Engineer: How does a binder cover hydrophobic side chains set among lysines, arginines and glutamates? That is the problem at this site on the SpoVT-AbrB domain-containing protein from Haloferula.

The target is: MSAPTKVYESHYDYKMDPKNRVSVPVAFRPDEEGESIRLQVSKEHQEKVIKVFSDAAFQDKFRQIQEAEIPPANKQRLAGALRMSSKEATISGQGKLTVPKEWAEKIGLKAEGPVILAGRDSYYIICSEDSFSRIVEADLGMDDGGLGVL

The starting 94-residue minibinder is: SEEEEEFKELIRKIAEAEDPDEVMDAFFDYLDKLDDDFLELFWEKWDRDSEELLEYLDENDDLGEKVIIILVLFIKGNISEEELKELLREILEQ

Backbone model:
């Protein structure tokens, strides 16, 4: 089966509005207006972020749990933890995504302040400028292992 | 450190485990003692490619992160129960 895989590239410097909404670049929006997306409060390296997945990509995480070679009760517990850290959302007709206030505060976003949307291949992240800088630094540290293969 | 002692207790419980149920019970007991920060780190490792995790495991000095990486690899089926126990014992010896 050929499933379309959305790839999220580049990063975008935006500003949070007074109602905790952020613009989403056209490249990051679902193909169909009103299509559900999934937000997850999580981390990228050691930085607290909000990850944004297509519904299909998020369902793949549940599939991975179901395919794990662990007892069914533990699968249920992991799936529950994943659901508790996530929520369904949509991007408005004006291309705006509402960030839950408590999650914005948790990841260091300020009302009307700067916010970064950054592609991470199969998902994108919402984070502060400071977190983005540290994520880039950490990415370079991980890529450092490649010098020994040259 | 307090984190170091908590995961050493996790490793001991896993070494004493008779089956995967006991391994996972020890894991969830460990996570229950942590704030949501460590669960978020668990999902961070879950979202990374397995080859990338193995490279990161070799480079990482943070014992808590190493334990989480090893557990993610085990749960996703990248390493066996025996490999899980051996890796955790090696960490305990450091």
């Amino acid at each position: 089966m050929s499933a379309p895989t959305k790839v999220y590239e580049s990063h975008y410097d935006y500003k949070m509005d007074p109602k905790n909404r952020v613009s989403v670049p056209v490249a990051f929006r679902p193909d169909e207006e009103g299509e559900s997306i999934r937000l997850q409060v999580s981390k990228e390296h050691q930085e607290k972020v909000i990850k944004v997945f297509s519904d299909a990509a998020f369902q793949d995480k549940f599939r991975q749990i179901q395919e794990a070679e662990i007892p069914p009760a533990n699968k249920q517990r992991l799936a529950g933890a994943l659901r508790m850290s996530s929520k369904e959302a949509t991007i408005s007709g004006q291309g705006k995504l509402t960030v839950p206030k408590e999650w914005a505060e948790k990841i260091g976003l300020k009302a009307e302040g700067p916010v970064i949307l950054a592609g991470r291949d199969s998902y994108y992240i919402i984070c502060s400028e400071d977190s983005f800088s540290r994520i880039v630094e950490a990415d370079l540290g991980m890529d450092d292992g490649g010098l020994g293969v040259l | 450190s307090e984190e170091e002692e908590e995961f050493k207790e996790l490793i001991r419980k896993i070494a004493e485990a008779e089956d995967p149920d006991e391994v996972m019970d020890a894991f969830f007991d460990y996570l229950d003692k942590l704030d949501d920060d460590f669960l978020e780190l668990f999902w961070e490792k879950w979202d990374r490619d397995s080859e990338e995790l193995l490279e990161y495991l070799d480079e990482n000095d943070d014992l808590g992160e190493k334990v989480i990486i090893i557990l993610v690899l085990f749960i996703k089926g990248n390493i066996s129960e025996e490999e899980l126990k051996e890796l955790l014992r090696e960490i305990l010896e450091q």

Analyst: Every structure and outcome here comes from computation, with nothing measured in an assay. Initially, binder helices 2, 3 and 5 cover the target's I65, I70, L78 and L82, while binder acids pair with its K43, K51, K61, R77 and K106.

Engineer: With that as the working design, what do the binder swaps D32V, E52F, E65H and I75D do?

Analyst: They are computed to be strongly unfavorable, leaving no reliable pose. Previously, D32 paired with target R77, E52 touched M142, E65 hydrogen-bonded to Q46, and I75 lay against I70 and L78. A carboxylate beside those last two is plausibly costly, but no swap is isolated.

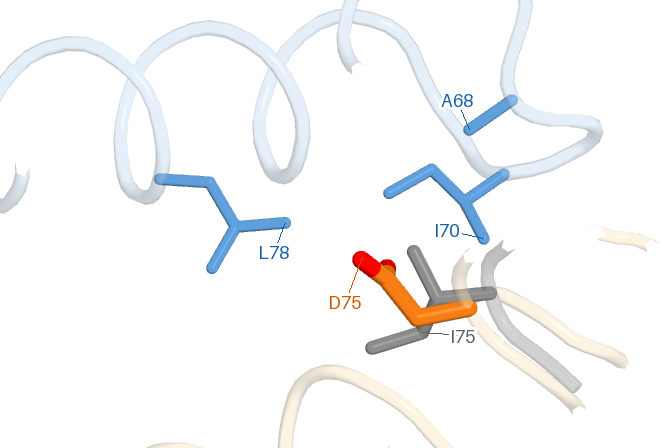
I75D is overlaid on the earlier pose near target A68, I70 and L78, with the old side chain gray, the new orange and target residues blue. Only one of the repeated predictions is pictured each time, with dashes for its possible hydrogen bonds; the text goes by what most predictions agree on, which may be fewer bonds.

Engineer: What about D32N with D47A?

Analyst: This candidate is computed to be very unfavorable and cannot be placed confidently. Both swaps remove a negative charge, which suggests that D32's salt bridge to target R77, D47's to K51 and K61, or both, matter.

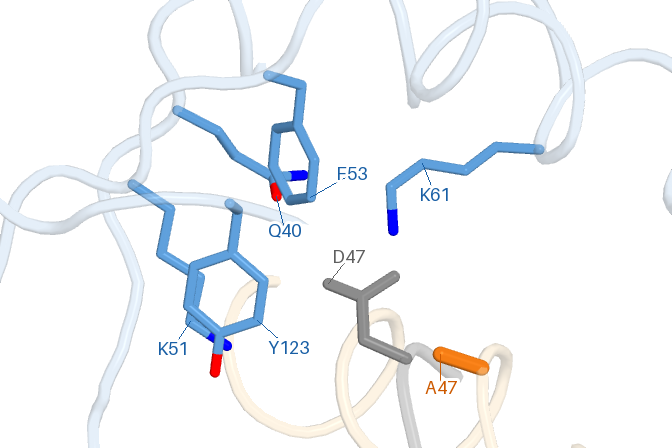
D47A is shown with target K51, F53 and K61.

Engineer: And F28L, E40W, E44D and G77N?

Analyst: Together they are computed to be favorable, and all enter the working design. L28 keeps the phenylalanine's contacts with target N74 and L78 and makes a backbone hydrogen bond to R77. W40 gives up a salt bridge to target K106 but spreads across V41, S42, K48, K106 and I107; a broad ring can rest on lysine's hydrocarbon stem. The shorter D44 trades contact with target H45 for a backbone hydrogen bond to S42 and a salt bridge to K51, though it lies near the target's like-charged E44. N77 hydrogen-bonds to the backbone of target E67, where glycine had no steady partner.

Elsewhere, binder D25, D29 and R48 gain target N74, R77 and E44 respectively, while binder E52 leaves M142. The credit belongs to the set.

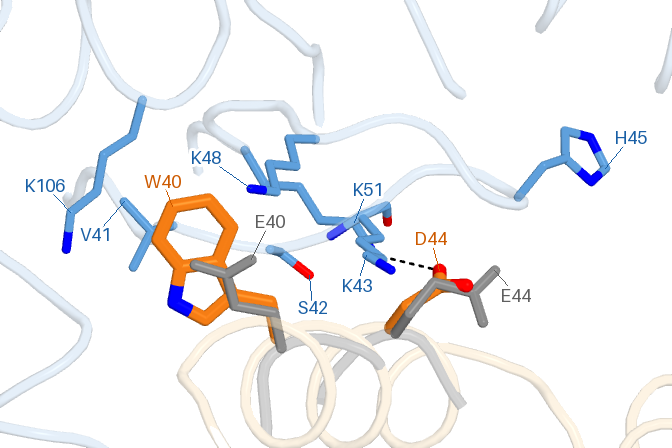
E40W and E44D appear among target V41, S42, K48, K51 and K106.

Engineer: From there, how do R48L and E65S fare?

Analyst: The pair is computed to be highly unfavorable. R48's salt bridge to target E44 and E65's hydrogen bond to Q46 vanish, and neither replacement finds a lasting contact. The binder shifts, bringing W43 onto target I65 but separating D37 from K43. The polar links may help set its orientation.

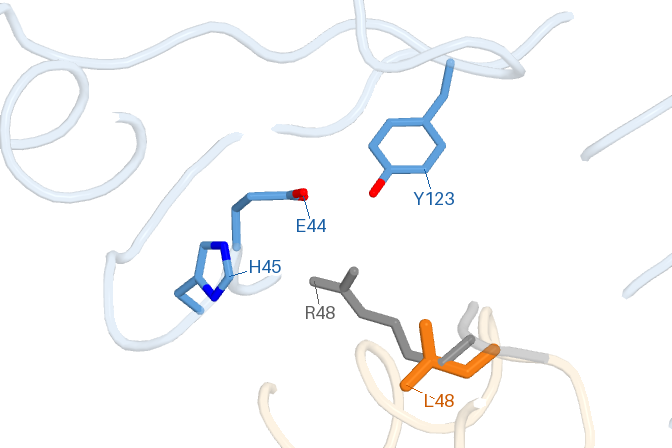
R48L is drawn beside target E44, H45 and Y123.

Engineer: Suppose the swaps are R48K and I75D?

Analyst: They are computed to be sharply unfavorable, with no dependable pose. Lysine keeps the charge that paired with target E44, whereas aspartate puts charge where I75 met L78. I75D is the likelier culprit, although it never appears alone.

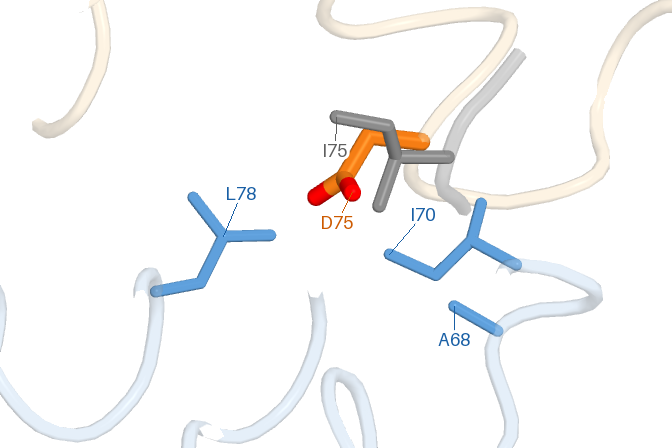
I75D is superimposed on the earlier pose beside target A68, I70 and L78.

Engineer: What comes of D32E, F42L, D44T and F74W?

Analyst: A large unfavorable change is computed, and placement becomes uncertain. The swaps lengthen the acid facing target R77, remove the ring on L78, neutralize the partner of K51, and add bulk where F74 only grazed E69 and I70. Any could contribute.

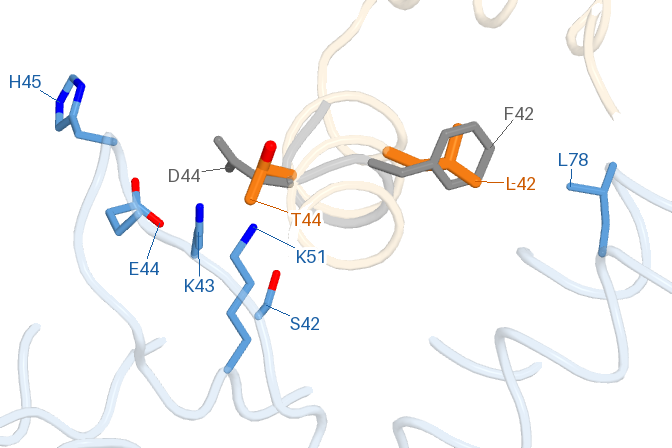
D44T and F42L are shown with target K43, K51 and L78.

Engineer: Take L28W, D36E, L41D and D47I.

Analyst: That candidate is computed to be strongly unfavorable, without a trustworthy pose. Tryptophan may crowd L28's place against target N74 and L78, and isoleucine cannot replace D47's bridges to K51 and K61. The binder's partners for target K106 and K43 also change, obscuring the cause.

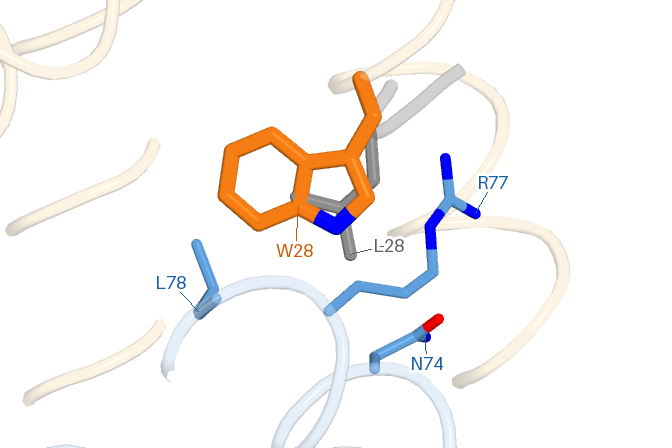
L28W is laid onto the earlier pose near target N74, R77 and L78.

Engineer: How about L41Q and E59F?

Analyst: The result is computed to be roughly neutral, so the working design stands. L41 rested on target K43, while Q41 merely brushes Q46. On helix 4, F59 reaches target L147, where glutamate had no steady contact, and binder D47 and Y56 pick up F53 and M142. Gains and losses may cancel.

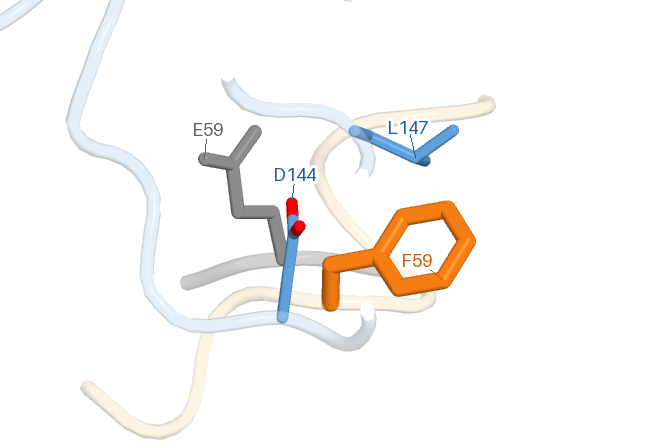
E59F appears near target D144 and L147, with the old binder overlaid on the new pose.

Engineer: And D37Q, W43E, E55T and N77R?

Analyst: These are computed to be very unfavorable. W43 lay against target Q40, A81 and L82 and hydrogen-bonded to S85; glutamate only skims Q40 and S85. Q37 loses the bridges to target K43 and K48, and position 55 stays unengaged. Binder R77 pairs with target E69 and R48 bonds to H45, but D25 loses N74. Losing the ring and the acid probably outweighs the gains.

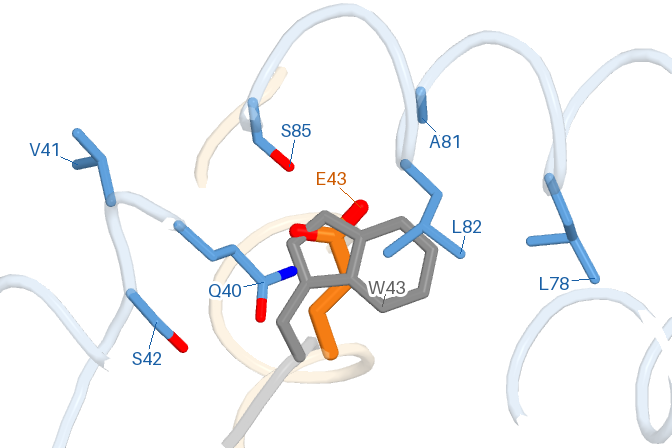
W43E is drawn with target Q40, A81, L82 and S85.

Engineer: What happens with M24H, L41Q, E59N and K76S?

Analyst: The combination is computed to be heavily unfavorable, and no pose is convincing. M24 covered target I70, a surface that polar histidine may suit less well. L41Q also occurs in the neutral candidate, E59 had no stable partner, and K76 scarcely reached target Q64, so suspicion falls tentatively on M24H.

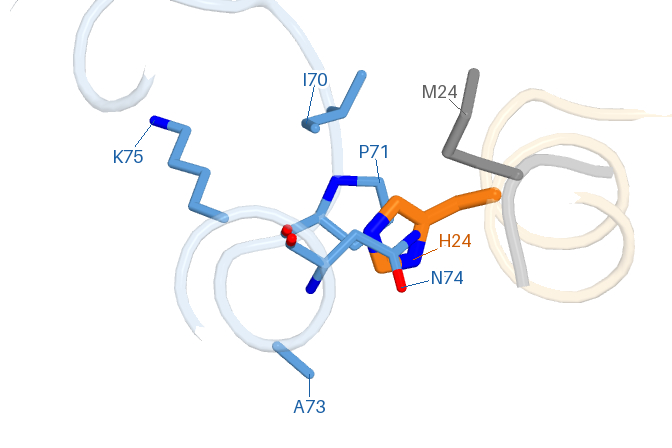
M24H is overlaid on the earlier pose by target I70, P71 and N74.

Engineer: What of L28K with E65R?

Analyst: They are computed to be far less favorable, with the binder's position unresolved. Lysine brings positive charge to where leucine met target L78, near R77, and could be repelled. Arginine also replaces the acid that bonded to target Q46.

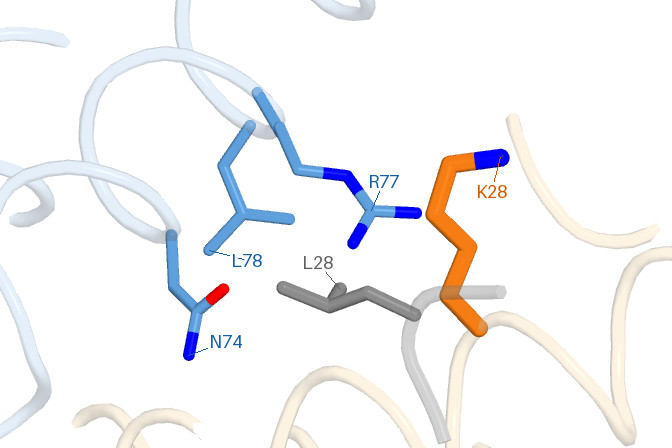
L28K is superimposed on the earlier pose with target N74, R77 and L78.

Engineer: Consider W43M and I70V.

Analyst: This pair is computed to be strongly unfavorable. Methionine keeps target L82 but loses the tryptophan's contacts with Q40, A81 and S85, and binder D21 leaves target P71. Binder position 70 has no steady target contact either way, so the missing ring is the likelier cause, though valine could affect the fold.

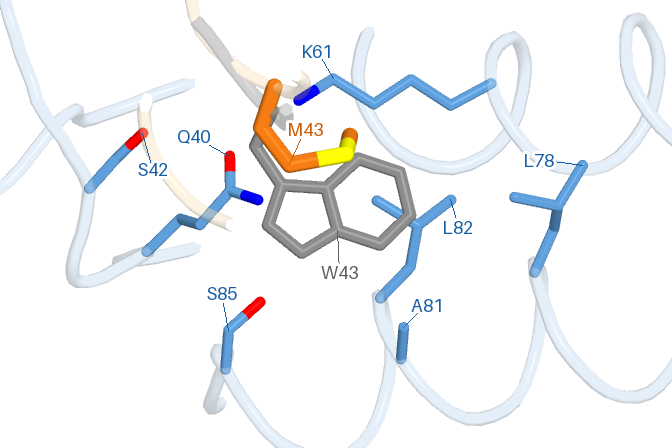
W43M appears among target Q40, A81, L82 and S85.

Engineer: What do P20A and W46F do?

Analyst: They are computed to be strongly favorable, and both join the working design. F46 gives up tryptophan's hydrogen bond to target Q64, still rests on Q64 and I65, and adds K61. Binder Y56 also gains target M142. The smaller ring may fit better, but A20, which like the proline has no steady target contact, could contribute through helix 2.

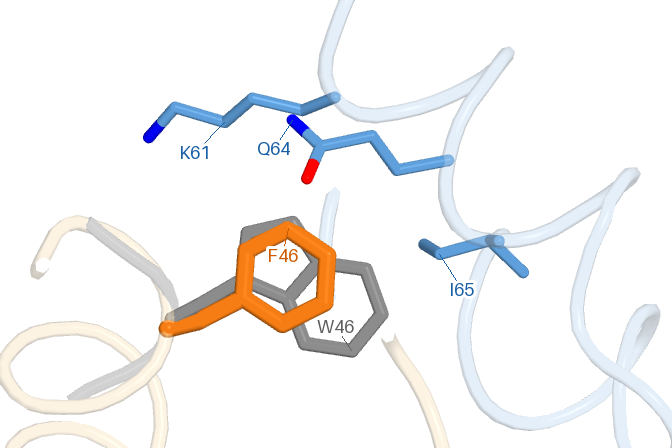
W46F is shown against target K61, Q64 and I65.

Engineer: And D19N with E55R?

Analyst: Their effect is computed to be about neutral, and neither is kept. Neither position engages the target consistently before or after, which may explain the tolerance for altered charge.

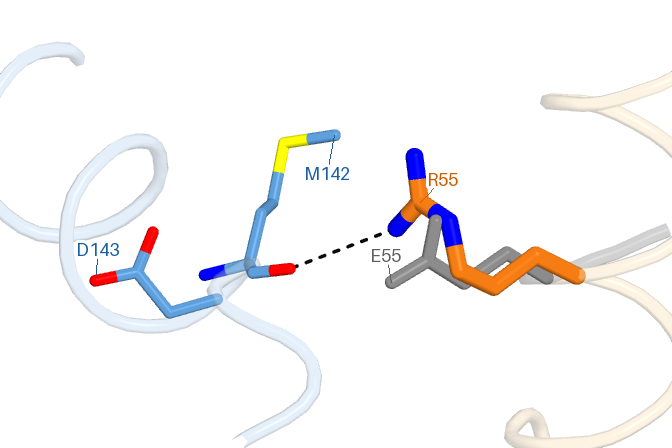
E55R is drawn with target M142 and D143.

Engineer: How do D36W and F74V fare?

Analyst: They are computed to be highly unfavorable, yielding no reliable pose. Tryptophan cannot make D36's salt bridge to target K106. F74 only brushed target E69 and I70, but valine might unsettle helix 5, so either swap could be responsible.

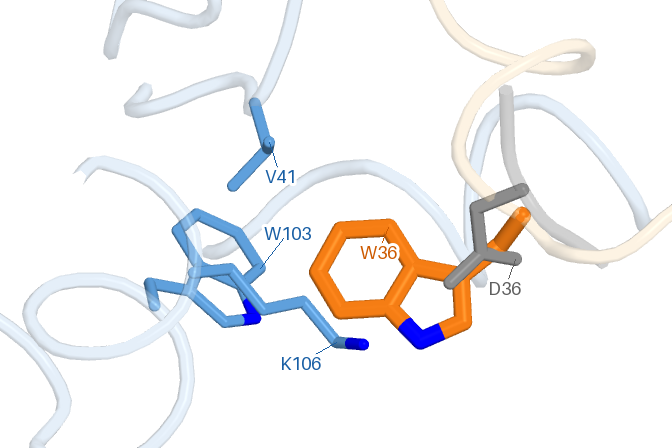
D36W appears beside target V41, W103 and K106.

Engineer: Which design is best overall?

Analyst: The one carrying P20A, F28L, E40W, E44D, W46F and G77N. It is computed to be far more favorable than the start, with a confidently predicted interface.

Its sequence is: SEEEEEFKELIRKIAEAEDADEVMDAFLDYLDKLDDDFLWLFWDKFDRDSEELLEYLDENDDLGEKVIIILVLFIKNNISEEELKELLREILEQ

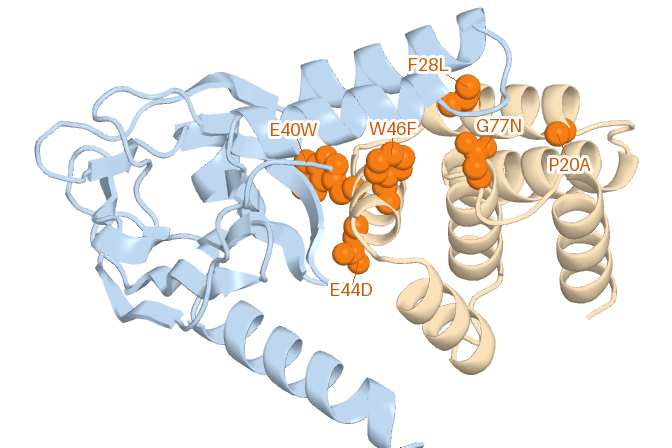
The whole complex shows the target pale blue, the binder pale orange and side chains that differ from the start as orange spheres.

Engineer: So what does this target want?

Analyst: The predictions favor a nonpolar center: binder M24 on target I70, L28 and F42 on L78, a large W43 ring on I65, A81 and L82, and F46 on K61, Q64 and I65. Binder W40 adds a broad ring against the target strand around V41.

Around that center they favor acids facing target bases: D29 and D32 for R77, D36 for K106, D37 for K43, D44 for K51, and D47 for K51 and K61. Binder R48, E65 and N77 supply polar links to target E44, Q46 and E67.

They disfavor candidates that put charge at binder positions 28, 43 or 75, shrink W43, or strip the bridging acids. Because the swaps come in groups, each single-position preference remains an inference.